The target is dihydroneopterin aldolase from an Elusimicrobiota bacterium: MDAINVIGIELWLKLGCTPAERAFPQRVELDVRLEGDWAAAGRWDDLARSVDYAAVTAGLRRLLEKKPRRLLETVAEDAARWVLKRTPARAVGIKARKRALPGIRFAEVEIYRAAAR

The starting binder is a nanobody (VHH): QVQLQESGGGLVQAGGSLRLSCAASGRTFNIYQMGWFRQAPGKEREFVATIDWDDGSTYYTDSVKGRFTISRDNAKNTVYLQMNSLKPDDTAVYYCAALDIYYDSSGRRVGDLYWGQGTQVTVSS

Here is the predicted structure of the unmutated complex.
């Protein structure tokens, strides 16, 4: 299925299993894969039939900055739910990653969710 | 334990500049992230800016974006806050903070948050 990918959305979230981590904004990076029928947008050069990636980015930032979370998995689930509710995507892939210790560049959660019928 | 010492505060006219420094000492090898918070009279302490200790990525509260710059010297375990175009609303005690992350002998993730004693910044109109 055709997809629009918004890769490398940088967020700074109150995220972590410890209160100390939630006191500092933590850098989180998201990739959002929006699966859908984007052929009409491309055929007719019609922005209205596509997805406004600036609006998706801003909406996800507002959603995810709203409250602290413990788990990166929860960040991914909430992001996926929001995308499916607020866009015409038929399915969404989310990759969410943050720096991990010790010596690991990052830990990443990857999920895939399809729209309910 | 980590000890934090701020310096560089003072009195400045609106539109002026100050540079704050914060040196970390003690057991500093687990420092994950450092940053600045501030507390104005009658208000709660609020986040100002942070820098990721690994890749140097920075983040700022909206009211200081474009005016304040956080930077670091990892060799000295020191973070800086360059404050330009200062406004009376920036008047506060500025606190350095360090987030220390490690895994203990049982494998449990531990986060410790250390604070400096603060440095006063006063911006007159």
């Amino acid at each position: 299925m055709d997809a629009i990918n918004v890769i490398g959305i940088e967020l700074w979230l109150k995220l972590g299993c410890t209160p100390a981590e939630r006191a500092f904004p933590q850098r989180v990076e998201l990739d959002v894969r929006l699966e859908g029928d984007w052929a009409a947008a491309g055929r007719w050069d019609d922005l209205a039939r596509s997805v406004d990636y600036a609006a998706v980015t801003a909406g996800l930032r507002r959603l995810l900055e709203k409250k602290p979370r413990r788990l990166l998995e929860t960040v991914a689930e909430d992001a996926a739910r929001w995308v499916l509710k607020r866009t015409p995507a038929r399915a969404v892939g989310i990759k969410a990653r943050k720096r991990a210790l010790p010596g690991i560049r990052f830990a990443e959660v990857e999920i895939y969710r399809a729209a309910a019928r | 334990q980590v000890q934090l010492q701020e310096s560089g505060g003072g009195l400045v006219q609106a539109g002026g500049s100050l540079r704050l420094s914060c040196a970390a000492s003690g057991r500093t090898f687990n420092i994950y992230q450092m940053g600045w918070f501030r507390q104005a009279p009658g208000k709660e302490r609020e986040f100002v800016a942070t820098i990721d200790w690994d890749d140097g990525s920075t983040y700022y509260t909206d009211s200081v974006k474009g005016r304040f710059t956080i930077s670091r010297d990892n060799a000295k375990n020191t973070v800086y806050l360059q404050m330009n175009s200062l406004k009376p609303d920036d008047t506060a005690v500025y606190y350095c903070a360090a987030l220390d992350i490690y895994y203990d002998s049982s494998g449990r993730r531990v986060g410790d948050l250390y604070w400096g004693q603060g440095t006063q910044v006063t911006v007159s109109s």

The site includes the target's Trp12, a stretch from Thr18 to Arg27 containing Glu21, Phe24 and Gln26, and a loop from Arg99 to Pro102. Numbering runs sequentially along each chain, not by an antibody scheme. All structures and binding effects here are computed estimates that only experiments could confirm. Each variant is made from, and compared with, the best design so far, called the baseline.

The first variant combines Gly35Pro and Tyr103Trp, and predicted binding is unchanged. Proline in CDR1 rests against target Phe24, which glycine only grazes, while tryptophan in CDR3 meets target Leu101 as tyrosine does. Hydrogen bonds to the target's Pro25, Arg27 and Arg99 disappear, possibly offsetting the added packing. Neither mutation is kept.

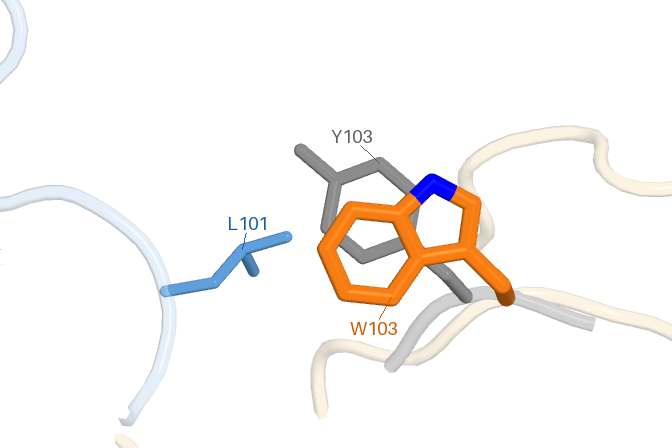
Tyr103Trp beside target Leu101, with the old side chain gray, the new one orange and the target blue. Dashes in these pictures mark polar contacts in a single prediction; the description keeps to bonds found in a majority of the models.

Tyr59Asp with Ile101Tyr is predicted to weaken binding. In CDR2, Tyr59 lies against target Trp12 and Pro25, whereas the short, charged aspartate reaches only Trp12. In CDR3, tyrosine loses isoleucine's contacts with target Glu21 and Leu101. Either loss could be responsible.

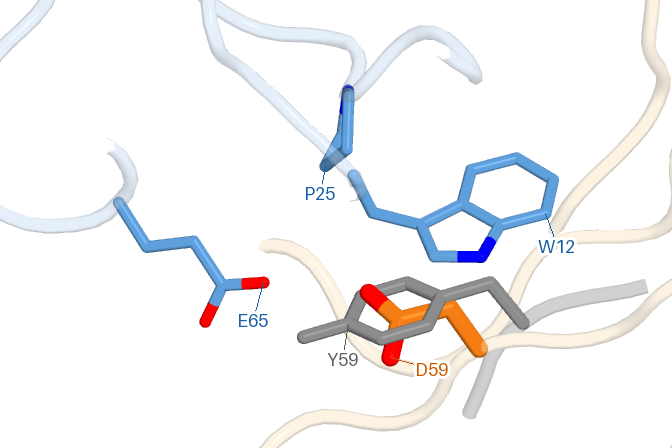
Tyr59Asp with target Trp12, Pro25 and Glu65.

With Gln33Phe and Asp55Thr, predicted affinity falls. The new CDR1 ring contacts target Trp12, Phe24 and Gln26, but cannot reproduce glutamine's hydrogen bonds to Gln26 and the Pro25 backbone. Threonine in CDR2 gives up a salt bridge to target Arg27. The extra packing apparently cannot repay these polar losses.

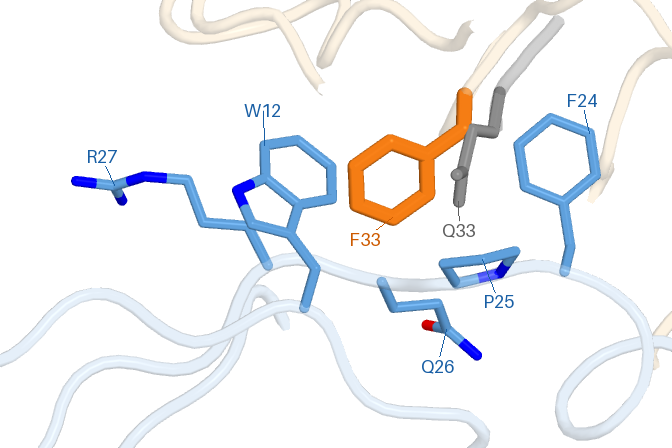
Gln33Phe among target Trp12, Phe24, Pro25, Gln26 and Arg27.

Leu99Thr plus Ile101Met, both in CDR3, is expected to reduce affinity. Leucine spans target Ala20, Glu21 and Phe24, and the smaller threonine misses Glu21. Methionine retains isoleucine's contact with Glu21 but leaves target Leu101, so thinner coverage is a plausible cause.

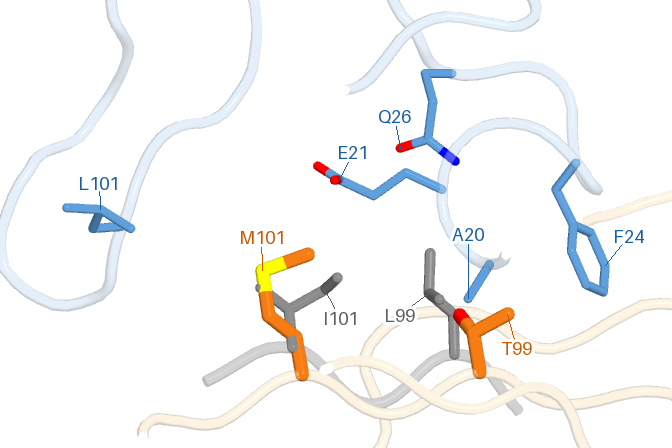
Leu99Thr and Ile101Met near target Ala20, Glu21, Phe24 and Leu101.

For Gln33Tyr with Gly35Pro, predicted binding is improved. Tyrosine trades glutamine's hydrogen bonds for one to the target's Arg27 backbone, and its ring fits against Trp12, Phe24 and Gln26. Binder Pro35 and framework Phe47 also close in on Phe24, although binder Tyr32 loses its hydrogen bonds to target Arg99. Tyrosine may suit this spot because it offers phenylalanine's packing plus a polar anchor, but its effect is not separated from proline's. Both mutations enter the baseline.

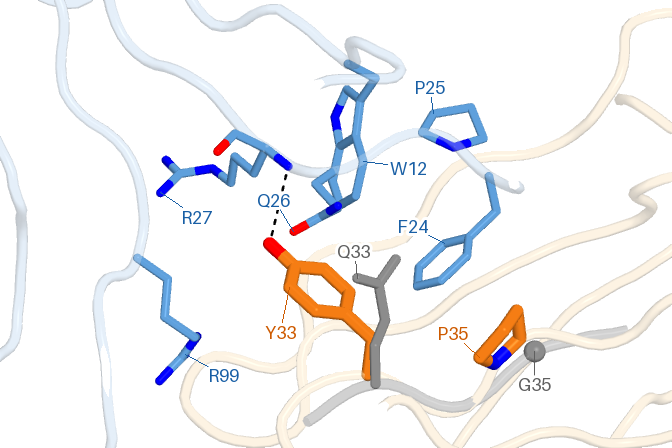
Gln33Tyr and Gly35Pro with target Trp12, Phe24, Gln26 and Arg27.

Asp52Ser and Tyr59His, both in CDR2, leave predicted affinity about the same. Histidine preserves tyrosine's contacts with target Trp12 and Pro25, suggesting that another polar ring can serve there. Serine drops a salt bridge to target Arg99, a loss the pair seems to tolerate. The baseline stays as it is.

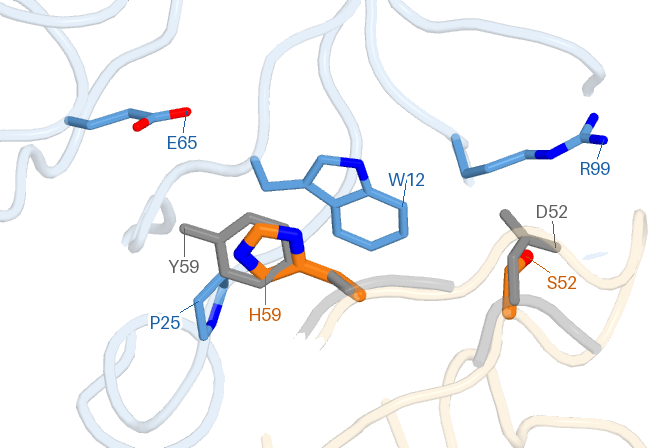
Tyr59His and Asp52Ser with target Trp12, Pro25 and Arg99.

Pro35Trp with Val110Tyr is predicted to weaken binding greatly. Tryptophan still touches target Phe24 and adds a hydrogen bond to the Pro25 backbone, but the binder's Tyr33, Phe47 and Thr50 all lose contact with Phe24. The bulky indole probably crowds the pocket around that ring. Binder position 110 only brushes target Thr18 with either side chain.

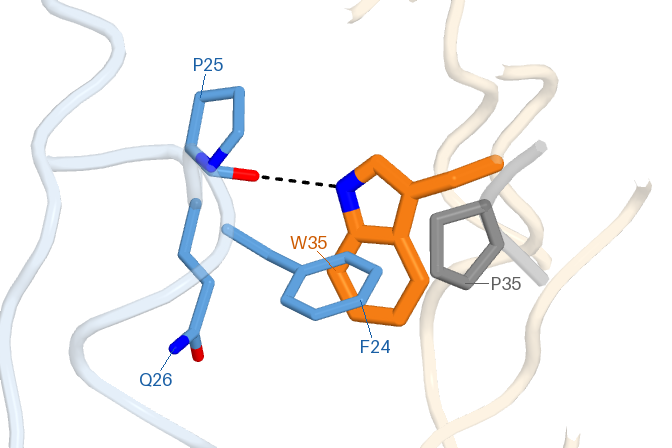
Pro35Trp beside target Phe24, Pro25 and Gln26.

When Tyr59Phe is paired with Leu113Phe, predicted binding is reduced. Phe59 keeps the contacts with target Trp12 and Pro25, while Phe113 in CDR3 extends leucine's reach from target Ala20 to Ala23 and Phe24. The contacts do not explain this result.

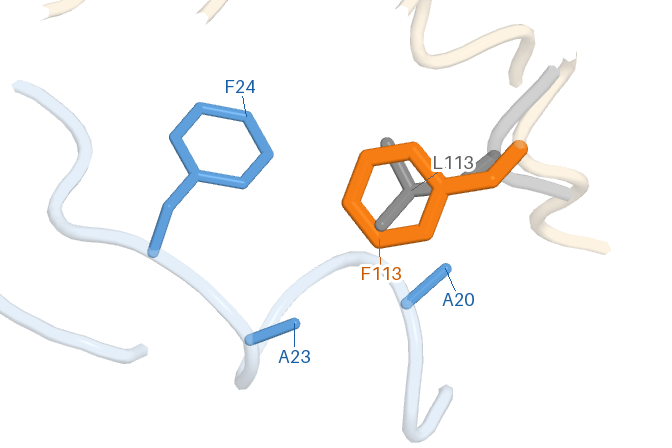
Leu113Phe with target Ala20, Ala23 and Phe24.

Tyr32Phe plus Leu99Glu makes no clear difference to predicted binding. Phe32 in CDR1 spreads along the target loop, adding Ala100 and Leu101 to its contacts with Arg99 and Pro102. Binder Glu99 loses leucine's packing against target Glu21 and Phe24 and brings a like charge near Glu21. A gain and a penalty may cancel, and neither mutation is retained.

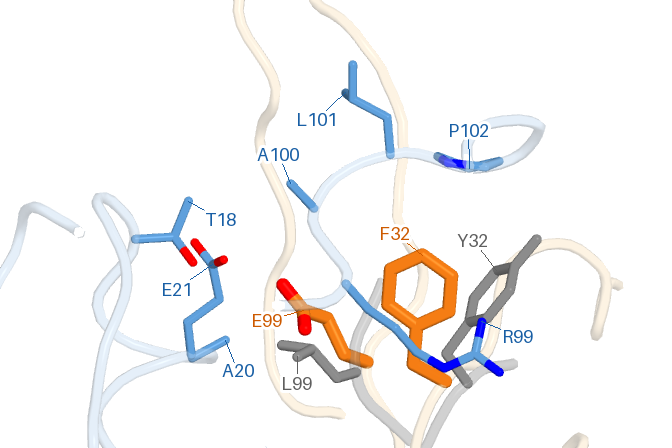
Tyr32Phe and Leu99Glu with target Ala20, Glu21 and Arg99 through Pro102.

With Phe29Ser and Tyr103Leu, predicted affinity rises. The direct contacts say little about why: Ser29 in CDR1 just skims target Pro102, where phenylalanine has no lasting contact, and Leu103 gives up tyrosine's contact with target Leu101. Elsewhere, binder Tyr32 regains its hydrogen bonds to target Arg99 and binder Ile101 meets Leu101, while the binder's Asp54 and Asp55 lose salt bridges. The benefit may therefore be indirect, arising from how the loops settle. This variant becomes the baseline.

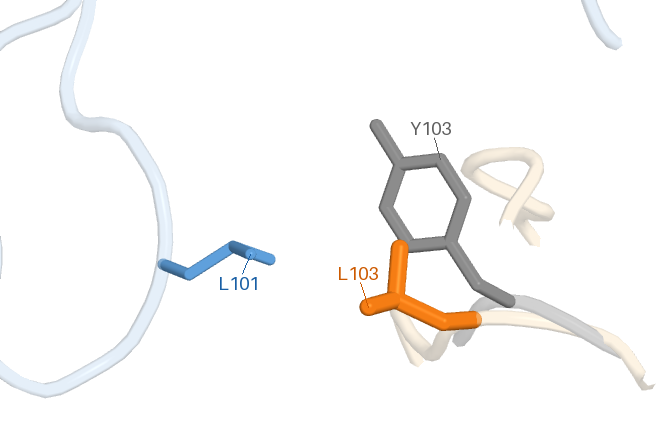
Tyr103Leu near target Leu101.

Tyr59Phe combined with Leu99Lys is expected to reduce affinity. Both new side chains keep the old packing partners, but lysine forms no salt bridge with nearby target Glu21. Binder Ile101 also leaves Glu21, and binder Gly111 loses its backbone hydrogen bond to target Thr18. Since both Phe59 variants fare worse, the tyrosine hydroxyl may matter, though neither isolates it.

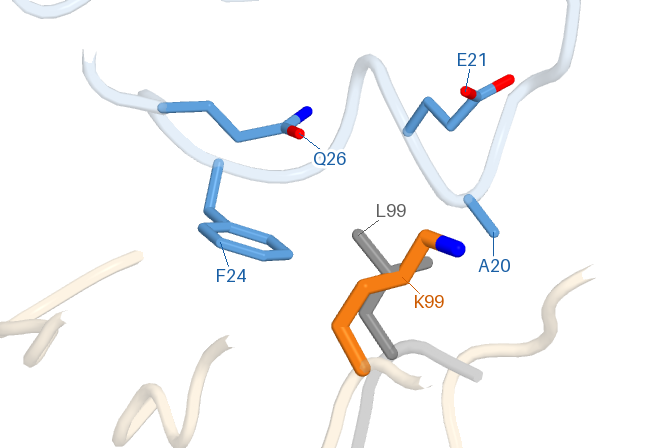
Leu99Lys among target Ala20, Glu21, Phe24 and Gln26.

Leu99His with Gly111Ala is predicted to strengthen binding. Histidine covers target Ala20, Glu21 and Phe24 as leucine does, and adds a hydrogen bond to Gln26. Alanine in CDR3 keeps the backbone bond to target Thr18 and gains contact with Glu21. Each adds an interaction while preserving its old ones, which plausibly helps, as may the salt bridges that binder Asp52 and Asp55 gain with target Arg27. Binder Ile101 loses its packing, but both mutations are carried forward.

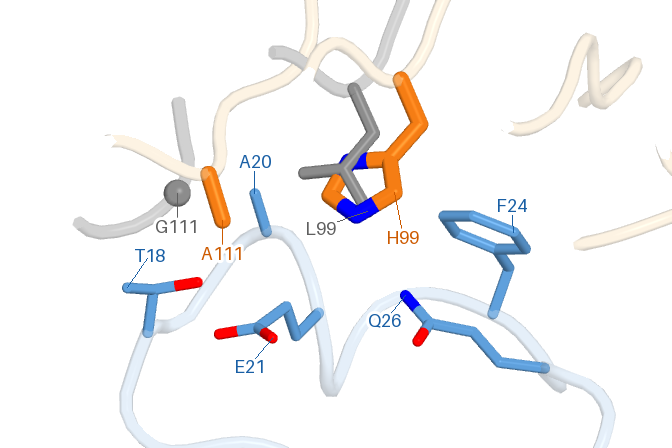
Leu99His and Gly111Ala with target Thr18, Ala20, Glu21, Phe24 and Gln26.

After Tyr59Asn and Ala111Asn, predicted affinity falls. Asn59, like aspartate earlier, touches target Trp12 but not Pro25. Asn111 exchanges the backbone hydrogen bond to target Thr18 for a bond to Glu21, and binder His99 slips off target Ala20. The larger side chain at 111 may displace CDR3.

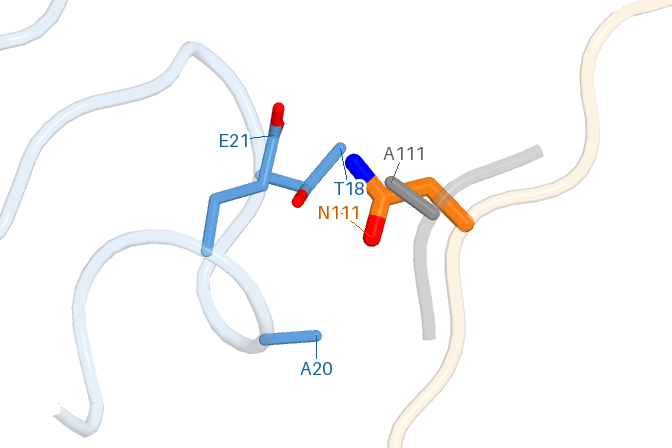
Ala111Asn beside target Thr18, Ala20 and Glu21.

Asp54Gln and His99Val together reduce predicted binding sharply. Gln54 in CDR2 stays against target Arg99 and adds a hydrogen bond to it. Valine keeps only target Phe24, abandoning Ala20, Glu21 and the bond to Gln26. That makes the short valine the likelier cause.

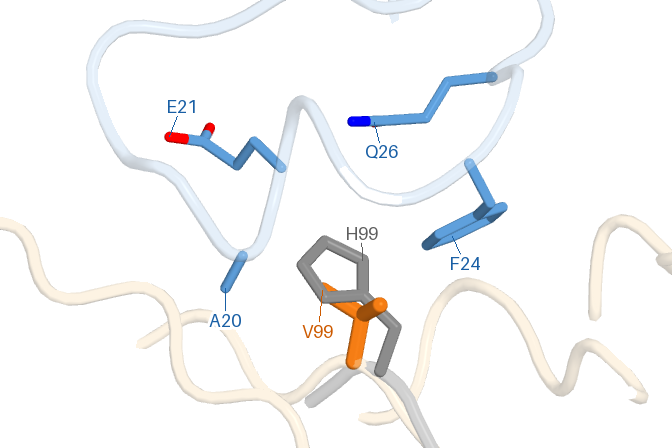
His99Val with target Ala20, Glu21, Phe24 and Gln26.

Thr50Ile plus Leu113Thr brings a large fall in predicted affinity. Isoleucine in CDR2 contacts target Trp12 and Phe24 just as threonine does, but Thr113 scarcely reaches target Ala20 and Phe24, both of which leucine covers in this baseline. Framework Phe37 and Phe47 also lose target Ala23 and Phe24, respectively, suggesting that the hydrophobic cluster loosens.

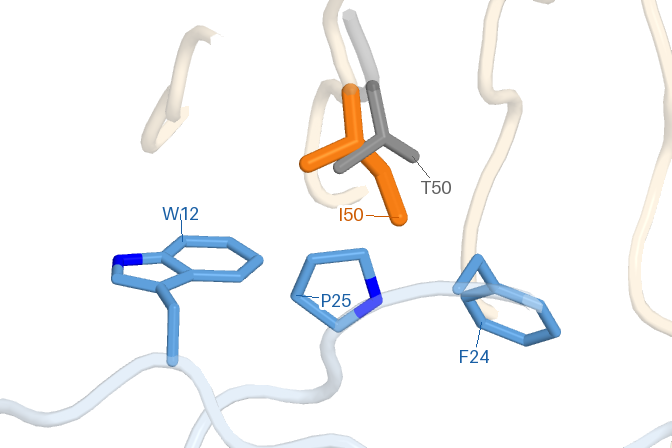
Thr50Ile near target Trp12, Phe24 and Pro25.

His99Ile with Leu103Ile is predicted to weaken binding. At binder position 103, leucine touches target Leu101 in this baseline, and so does isoleucine. Ile99 keeps histidine's packing partners but cannot hydrogen bond to target Gln26. That loss may contribute, along with the contacts that binder Asp52 and Ser57 lose with target Arg27.

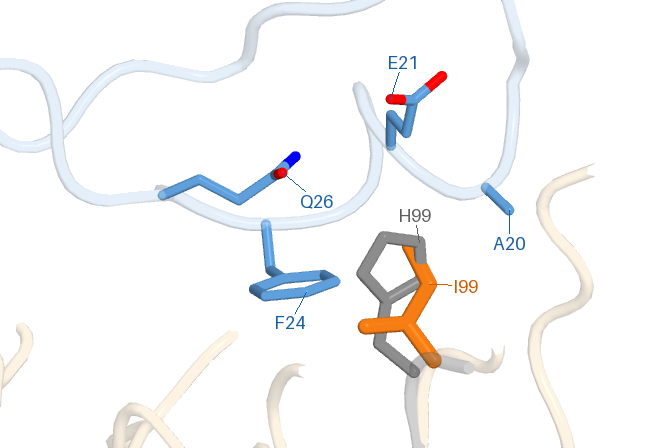
His99Ile among target Ala20, Glu21, Phe24 and Gln26.

The best design overall carries Phe29Ser, Gln33Tyr, Gly35Pro, Leu99His, Tyr103Leu and Gly111Ala, and its predicted binding is greatly improved over the start: QVQLQESGGGLVQAGGSLRLSCAASGRTSNIYYMPWFRQAPGKEREFVATIDWDDGSTYYTDSVKGRFTISRDNAKNTVYLQMNSLKPDDTAVYYCAAHDIYLDSSGRRVADLYWGQGTQVTVSS

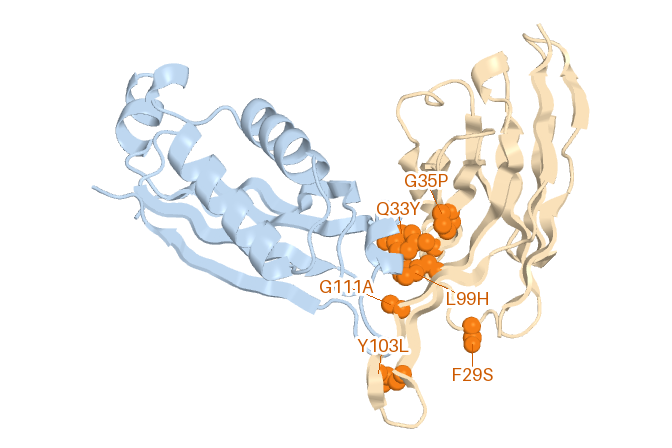
The final complex, with the target pale blue, the binder pale orange and side chains that differ from the start as orange spheres.

The predictions favor a binder that encloses target Phe24 snugly, here using Tyr33, Pro35, Phe37, Phe47, Thr50, His99 and Leu113. At binder positions 33 and 99, they prefer rings that both pack and hydrogen bond, with tyrosine reaching the target's Arg27 backbone and histidine reaching Gln26. They also favor compact residues at 35 and 111, leucine at 113, and tyrosine or histidine at 59 to cover target Trp12 and Pro25. Around this core, the binder's CDR2 aspartates face target Arg27 and Arg99, its Tyr32 hydrogen bonds to the Arg99 loop, and its Arg109 pairs with target Glu21.

Because the mutations come in pairs, each single-position preference is an inference. With that limit, the predictions argue most strongly against bulk at binder position 35 and short branched residues at 99 or 113, and also against aspartate, asparagine or phenylalanine at 59.